# Side-chain substitutions in a minibinder for acyloxyacyl hydrolase

The starting design is a helical minibinder of 81 residues that lays its first and third helices across largely hydrophobic strands of its target, acyloxyacyl hydrolase from Rhodobacterales.

Target sequence: MMRAGWRAAAVLALVLLAPAASGEERRSYSLFTGILTDNTWEDYFLTPWETDPQDPGFLGVALTQPLGRGFETRFGEIRWEVEFQIVRHTGVQSNWEFNLPVTARLVPEEPLLGLFDTAAFGIGPSLADKPPALEKMRGGEAQKAQVYWFAEVEHRSRSRDCCSLFARIHHRSDAYGAIGEGGSSNGLVLGLRSSF

Starting design: NKEDEENMELIEEAARLYVKVVLALLENDDEAKERLEGRSEDMFDAAMRAARKTKNPKMAKLLRGIAAVFAFLAYLLKHSR

Predicted starting complex, target first:
């Protein structure tokens, strides 16, 4: 018997696949690849030379739906999105992962560091088809259902209006416990996004 | 056992509420957003209380994650209308 939450998530995924009724903000799809690493997400910034990739990585696809109205801040406009991801891990962690984050995207008036046209943070439910092996190895306990978040920077194509490149931190665990806790995974992601 | 049943009921309620929030955002229904902001705040509080009471560390971790999700959603709902 399927839980009500699972049916609702499936219906939501199907709604996100339907043609948009409005043309104001366009949906996008993404293809991305990443590697899981044996370090915390903070270490990507504090000791990046100690990043320890695990073999092999993961591949994902995503569909992103704009959610309409945002708001202005002193740093730029915040826009809301919802995204559905299917992720296939291979190697030491061989499983499927499904993520449904709701996302805040900052669109600053000037590119951040002269390079990043937007930055985003998304958080939401995550479900794995089986307990992920690397999360077991890091903490001895892995769960099929977890919270997922990502932090992203995006560089938009100057020559093609449709398209962008992005880099992400891809994280499964509780969103609050970033320090040294077992049962989590951290990954580095590069991806391509195309609006339609 | 009773604690596990209560936590599972809260998790199921959280899942249903999450879907309602996303649907209200997709439909741009400001009245629903306002109501769901309050419900999201209540879910944050309930999940934090359950996480502090729960003896199972895996369950506590999940409940804190759920609380973080609904804190984010309450903020989003407030600033989306």
């Amino acid at each position: 018997m399927m839980r009500a939450g699972w049916r609702a998530a499936a219906v939501l995924a199907l709604v996100l696949l339907a043609p948009a009724a409005s043309g104001e903000e366009r949906r996008s799809y993404s293809l991305f690849t990443g590697i899981l690493t044996d370090n915390t997400w903070e270490d990507y910034f504090l000791t990046p030379w100690e990043t320890d990739p695990q073999d092999p990585g993961f591949l994902g696809v995503a569909l992103t739906q704009p959610l309409g109205r945002g708001f202005e801040t002193r740093f730029g406009e915040i826009r809301w999105e919802v995204e559905f991801q299917i992720v296939r891990h291979t190697g030491v962690q061989s499983n499927w992962e499904f993520n449904l984050p709701v996302t805040a995207r900052l669109v600053p008036e000037e590119p951040l560091l002269g390079l990043f046209d937007t930055a985003a943070f998304g958080i939401g439910p995550s479900l794995a088809d089986k307990p992920p092996a690397l999360e077991k190895m890091r903490g001895g306990e892995a769960q099929k259902a977890q919270v997922y978040w990502f932090a992203e920077v995006e560089h938009r194509s100057r020559s093609r209006d449709c398209c962008s490149l992005f880099a992400r931190i891809h994280h499964r665990s509780d969103a609050y416990g970033a320090i040294g806790e077992g049962g989590s995974s951290n990954g580095l992601v590069l991806g391509l996004r195309s609006s339609f | 056992n009773k604690e596990d049943e209560e936590n599972m009921e809260l998790i199921e309620e959280a899942a249903r509420l999450y879907v309602k929030v996303v649907l209200a955002l997709l439909e741009n229904d400001d009245e629903a957003k306002e109501r769901l902001e309050g419900r999201s705040e209540d879910m944050f509080d309930a999940a934090m209380r359950a996480a502090r009471k729960t003896k199972n560390p895996k369950m506590a971790k999940l409940l804190r994650g759920i609380a973080a999700v609904f804190a984010f959603l309450a903020y989003l709902l407030k600033h989306s209308r």

Helix 1 of the binder presents Tyr18, Leu25 and Leu26, while helix 3 offers a stripe of side chains running from Lys58 to His79. From helix 2, Asp30 forms a salt bridge with target Arg69. All structures and outcomes here are model predictions, untested by experiment.

Each candidate is made from the baseline, the best design so far, and its substitutions carry forward only if it ranks higher.

## L25W

Binder Leu25, in helix 1, rests against Leu67 in a target loop. For L25W, the predicted binding verdict is strongly unfavorable.

The candidate has no reliable bound arrangement, so its contacts are unknown. The bulky indole may not fit where two leucines meet.

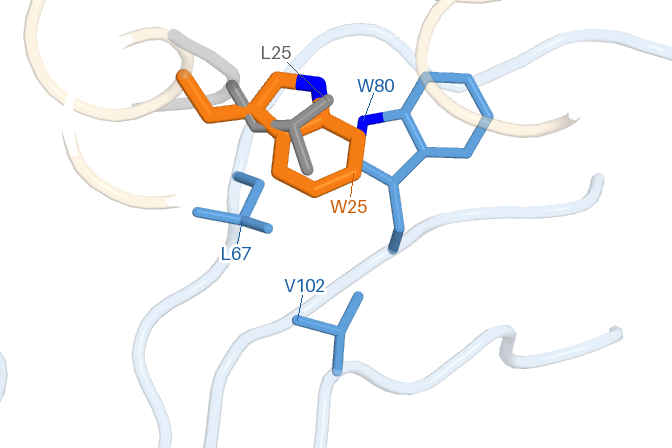
L25W near target Leu67, Trp80 and Val102, with the old side chain gray, the new one orange and target residues blue. Dashes in these pictures mark polar contacts in a single prediction; the text follows the consensus of the predictions, so the two can differ.

## G65M

Gly65, in binder helix 3, only grazes target Val147 and Ala175. G65M comes out as a loss in predicted binding.

The methionine lies against target Val147 and Ser173, and the binder shifts, bringing its Met8 to target Ala142 and giving its Tyr18 a hydrogen bond to the backbone of target Ile123. A long side chain here probably pushes the helix out of a better position, despite the added contacts.

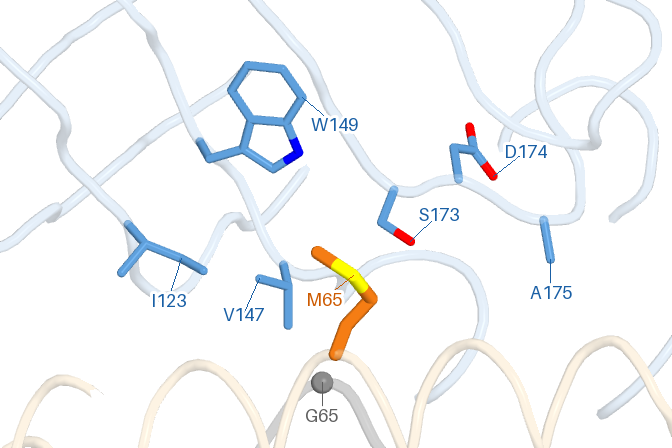
G65M with target Ile123, Val147, Ser173 and Ala175.

## V22I + F72I

Binder Val22, in helix 1, lightly brushes target Leu12, Val82 and Val102. Binder Phe72, in helix 3, sits among target Val102, Ala104, Phe121 and Ile123. With V22I + F72I, modelled binding is down against the baseline.

No dependable placement emerges. Isoleucine may cover the strands less well than an aromatic ring, or crowd position 22, but the effects cannot be separated.

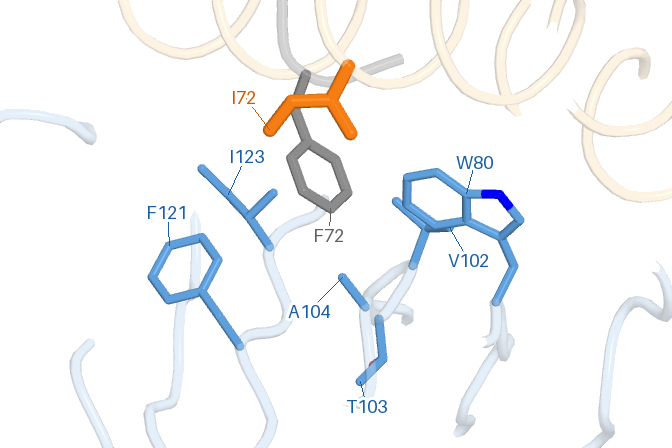
F72I with target Val102, Ala104, Phe121 and Ile123.

## R64E + L76F

In binder helix 3, Arg64 has no consistent target partner, while Leu76 touches target Trp80 and Val102. Altered by R64E + L76F, the binder is predicted to loosen its grip.

Its position on the target is uncertain. The charge reversal, the larger ring beside target Trp80, or both could be responsible.

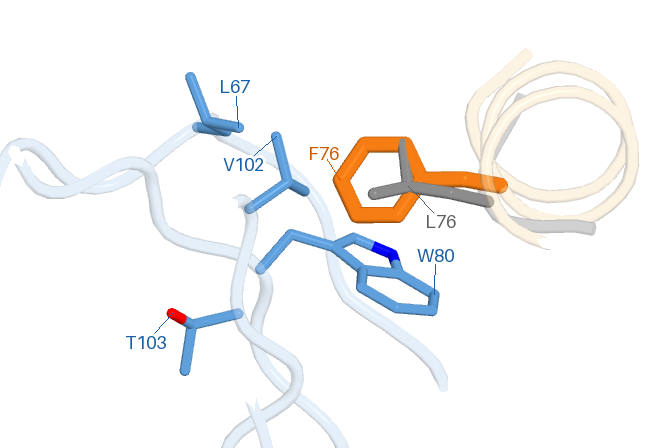
L76F with target Leu67, Trp80 and Val102.

## L26Y

Binder Leu26, in helix 1, leans on target Leu67. The L26Y candidate is predicted to be a better binder than the baseline, and it takes over that role.

Tyrosine keeps the Leu67 contact and adds target Val15 and Gln65. Binder Tyr18 also settles against target Val102, and binder Val22 against target Val82. The longer side chain plausibly bridges the target's helix and the Leu67 loop, seating helix 1 more fully.

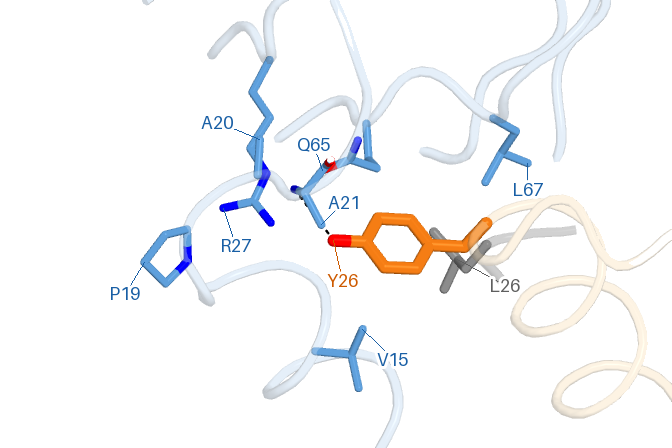
L26Y with target Val15, Pro19, Gln65 and Leu67.

## Y18W + L23I

In binder helix 1, Tyr18 hydrogen-bonds to the backbone of target Leu100 and Val102 and lies against both, along with Gly124 and Pro125. Binder Leu23 touches target Val15. For Y18W + L23I, the computed binding verdict is heavily unfavorable.

The model cannot place this candidate with confidence. Tryptophan lacks the hydroxyl that lets tyrosine both donate and accept hydrogen bonds, a plausible cost, though the β-branched Ile23 may contribute.

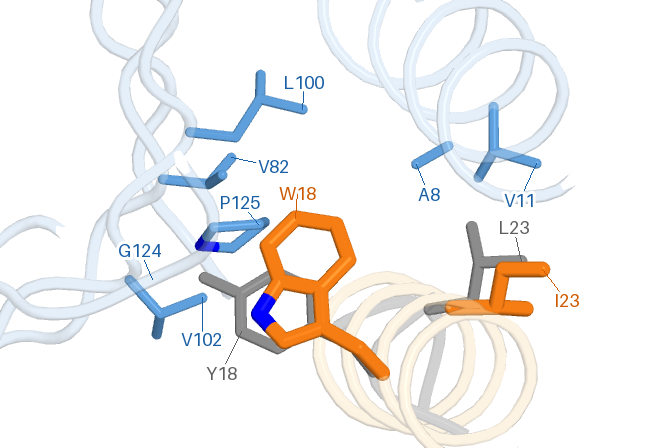
Y18W + L23I with target Val11, Leu100, Val102, Gly124 and Pro125.

## H79T

Near the end of helix 3, binder His79 meets target Phe71. H79T registers a large loss in predicted binding.

Threonine still touches Phe71. Binder Tyr26 gains target Ala18, binder Lys61 hydrogen-bonds to the backbone of target Gly182, and binder Met8 loses target Glu141. These changes do not readily explain such a drop. Perhaps histidine's flat ring suits its aromatic neighbor better than a short hydroxyl-bearing side chain does.

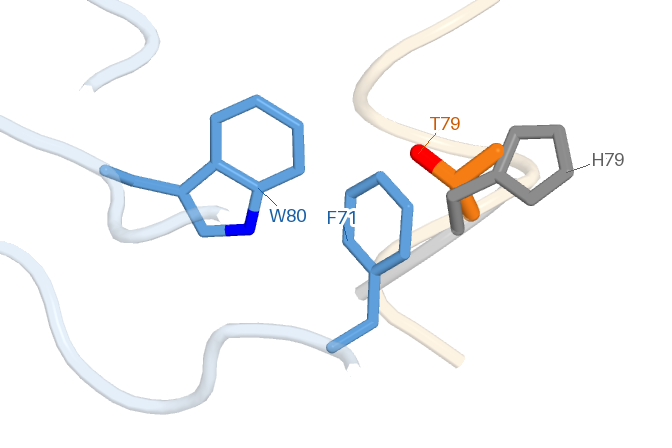
H79T with target Phe71 and Trp80.

## V22N

In the current baseline, binder Val22 nestles against target Leu12 and Val82. With V22N, expected binding is sharply down.

There is no trustworthy complex to inspect. Asparagine would probably give up water to enter a greasy patch whose side chains offer no hydrogen bonds in return.

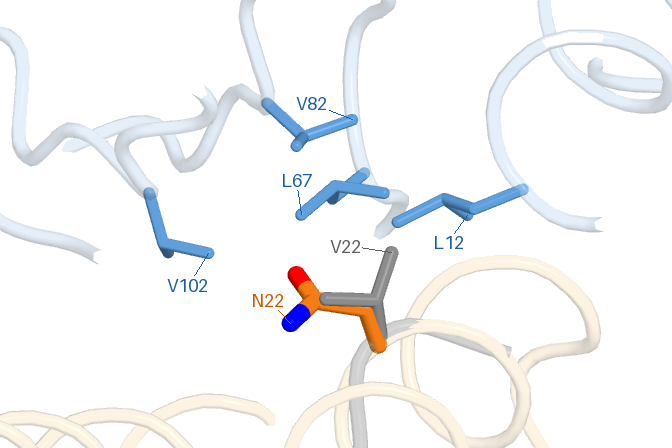
V22N, overlaid on the earlier design's pose, with target Leu12, Leu67, Val82 and Val102.

## H79S

H79S puts serine in place of binder His79, the neighbor of target Phe71. The binder's modelled grip is greatly loosened.

Serine retains the contact, so a lost partner is not the explanation. Together with threonine, it suggests that the size or shape of the surface meeting Phe71 matters.

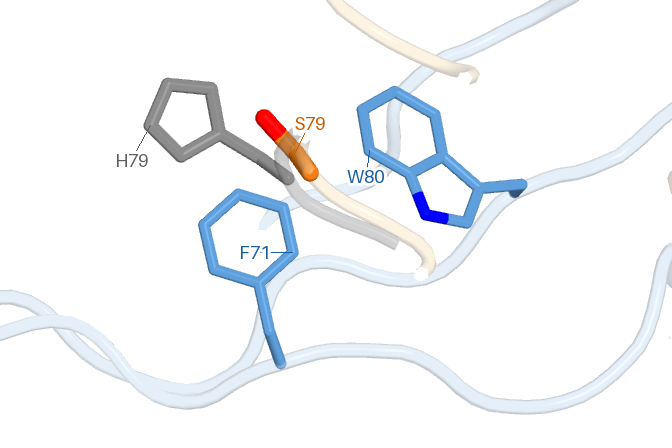
H79S with target Phe71 and Trp80.

## K61Y

Binder Lys61, in helix 3, lies alongside target Asp174. The K61Y candidate is predicted to bind less well than the baseline.

Tyrosine contacts target Ala175 and Tyr176 instead, and binder Pro57 also reaches Tyr176. The new packing may not repay the removal of a positive charge near the aspartate.

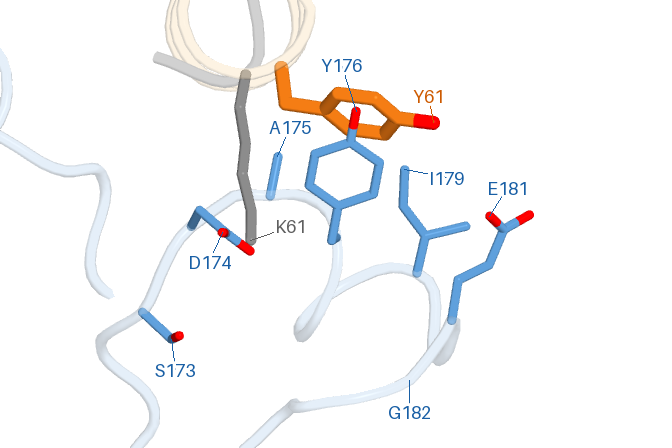
K61Y with target Asp174, Ala175, Tyr176 and Glu181.

## D4E + Y75F

Binder Asp4, early in helix 1, makes no lasting target contact, and binder Tyr75, in helix 3, touches target Trp80. For D4E + Y75F, the predicted binding verdict is favorable, and both substitutions join L26Y in the baseline.

Glu4 likewise has no regular partner, while Phe75 lies against target Phe71 instead of Trp80. Binder Met8 loses target Glu141. Dropping the hydroxyl may suit this aromatic patch, and glutamate generally favors helices more than aspartate does, so neither substitution can take the credit alone.

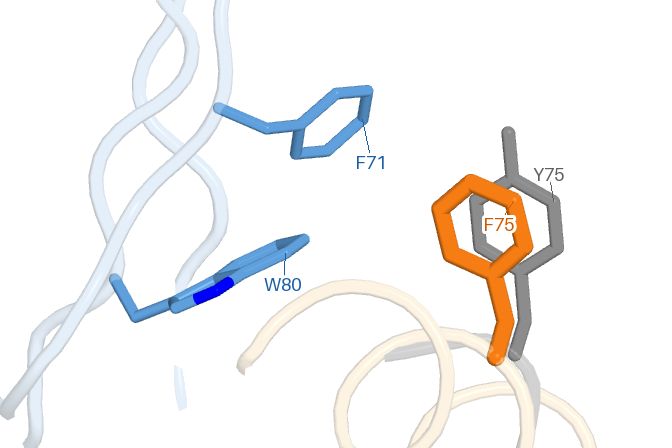
Y75F with target Phe71 and Trp80.

## V22W

Binder Val22 now rests on Val82 in a target strand. V22W brings a steep loss in computed binding.

The bound geometry is unresolved, but tryptophan is probably too large for the space. Read with V22N, this suggests that the position needs a side chain both compact and nonpolar.

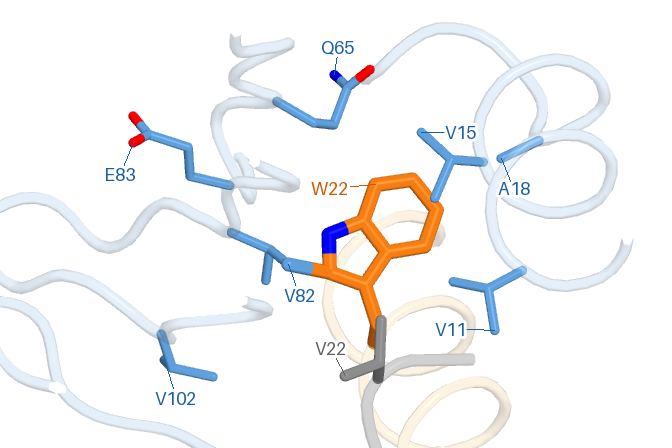
V22W with target Val11, Val15, Val82 and Val102.

## V69A

Midway along helix 3, binder Val69 spans target Ile123 and Val147. With V69A, predicted binding falls far below the baseline.

Alanine keeps Ile123 but no longer reaches Val147. Trimming the side chain likely leaves a gap in the hydrophobic packing against the strands.

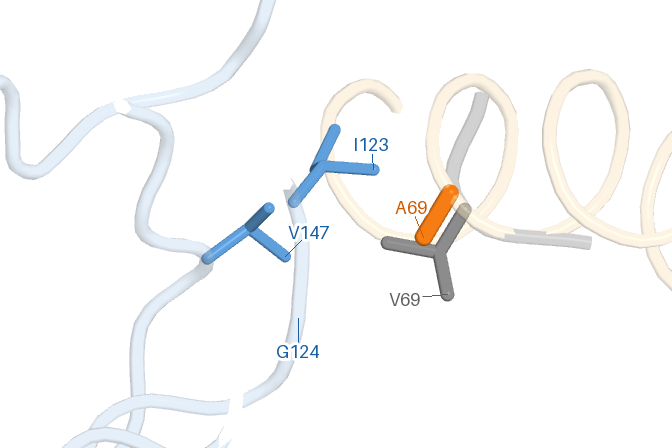
V69A with target Ile123, Gly124 and Val147.

## Y26L + F72L

Binder Tyr26 now touches target Val15, Ala18, Gln65 and Leu67 and hydrogen-bonds to the backbone of Pro19. Binder Phe72 covers target Val102, Ala104, Phe121 and Ile123. Under Y26L + F72L, the binder's expected grip is much looser.

No convincing arrangement is found. Returning to Leu26 presumably surrenders the benefit seen with L26Y. Both candidates lacking the Phe72 ring fare poorly, but neither tests that loss alone.

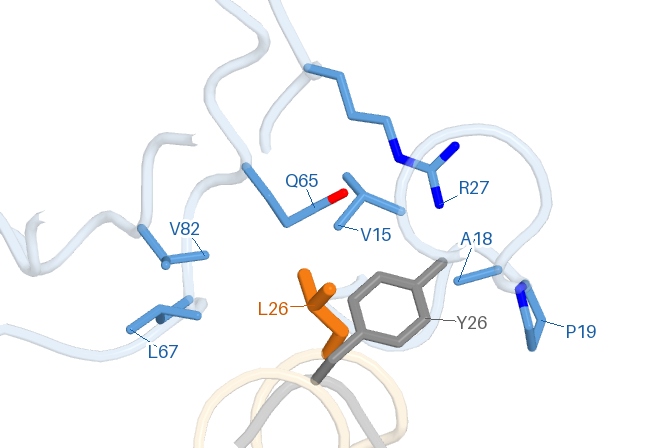
Y26L with target Val15, Ala18, Pro19, Gln65 and Leu67.

## L62P + H79N

In binder helix 3, Leu62 contacts target Gln146 and His79 contacts target Phe71. The L62P + H79N candidate is modelled as a far worse binder than the baseline.

Pro62 touches target Asp174 instead, Asn79 stays by Phe71, and binder Lys58 loses target Gln143. Proline may distort the helix, while asparagine, like threonine and serine, lacks histidine's ring. Either could account for the drop.

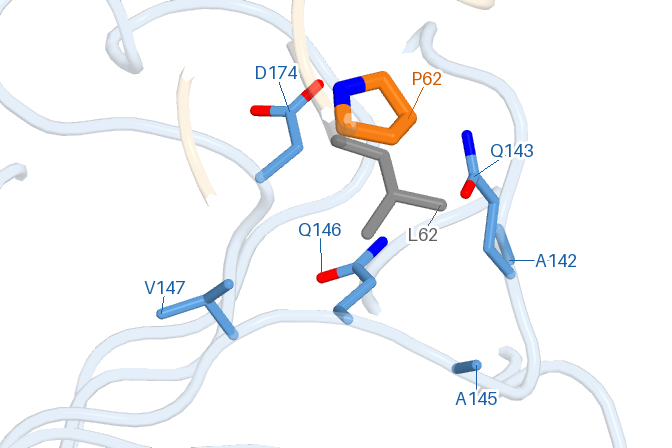
L62P with target Gln143, Gln146 and Asp174.

## F75W

Binder Phe75 sits against target Phe71. For F75W, the computed binding verdict is favorable, and the substitution is kept.

Tryptophan reaches both Phe71 and Trp80 of the target, and binder His79 gains contact with Trp80 too. The broad indole appears to join aromatic neighbors that tyrosine and phenylalanine do not consistently span.

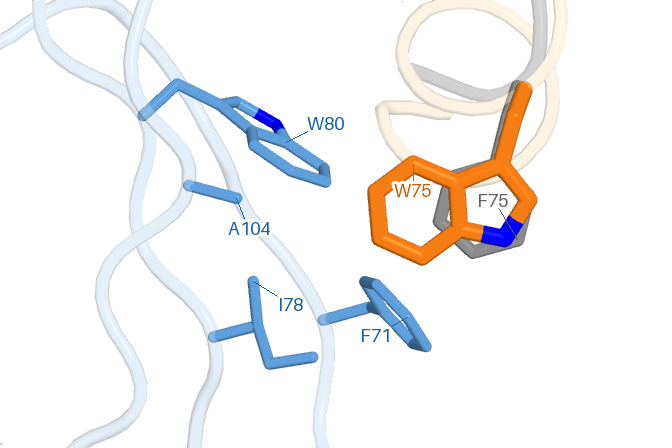
F75W with target Phe71, Ile78, Trp80 and Ala104.

## D4E + L26Y + Y75W

The best design overall differs from the start by D4E + L26Y + Y75W. It ranks far above the starting design in predicted binding, and its interface is modelled with confidence.

Final design: NKEEEENMELIEEAARLYVKVVLALYENDDEAKERLEGRSEDMFDAAMRAARKTKNPKMAKLLRGIAAVFAFLAWLLKHSR

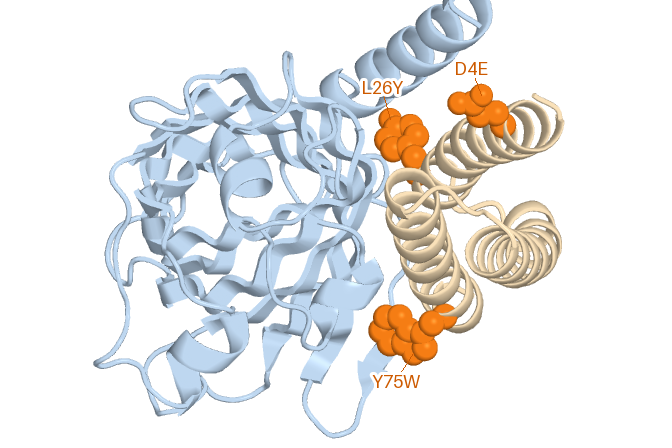
The whole final complex, with the target pale blue, the binder pale orange and side chains that differ from the start as orange spheres.

## What this target wants from a binder

On binder helix 1, the predictions favor tyrosine at 26, where it reaches target Val15, Ala18, Ala21 and Leu67 and hydrogen-bonds to the Pro19 backbone. They favor compact, nonpolar valine at 22 and leucine over tryptophan at 25. Binder Tyr18 supplies hydrogen bonds to the target backbone at Leu100 and Val102, although it is never varied alone.

On helix 3, they favor valine at 69 to span target Ile123 and Val147, with tryptophan at 75 and histidine at 79 against target Phe71 and Trp80. Glycine is preferred to methionine at 65, and lysine to tyrosine at 61. Support for binder Leu62, Phe72 and Leu76, as for Glu4 away from the interface, comes only from paired substitutions.

The predictions argue against bulky side chains at 22, 25 and 65, a polar one at 22, a shorter one at 69, and small polar ones at 79. Larger aromatic side chains are favored at 26 and 75, where they appear to link neighboring target residues without crowding the interface.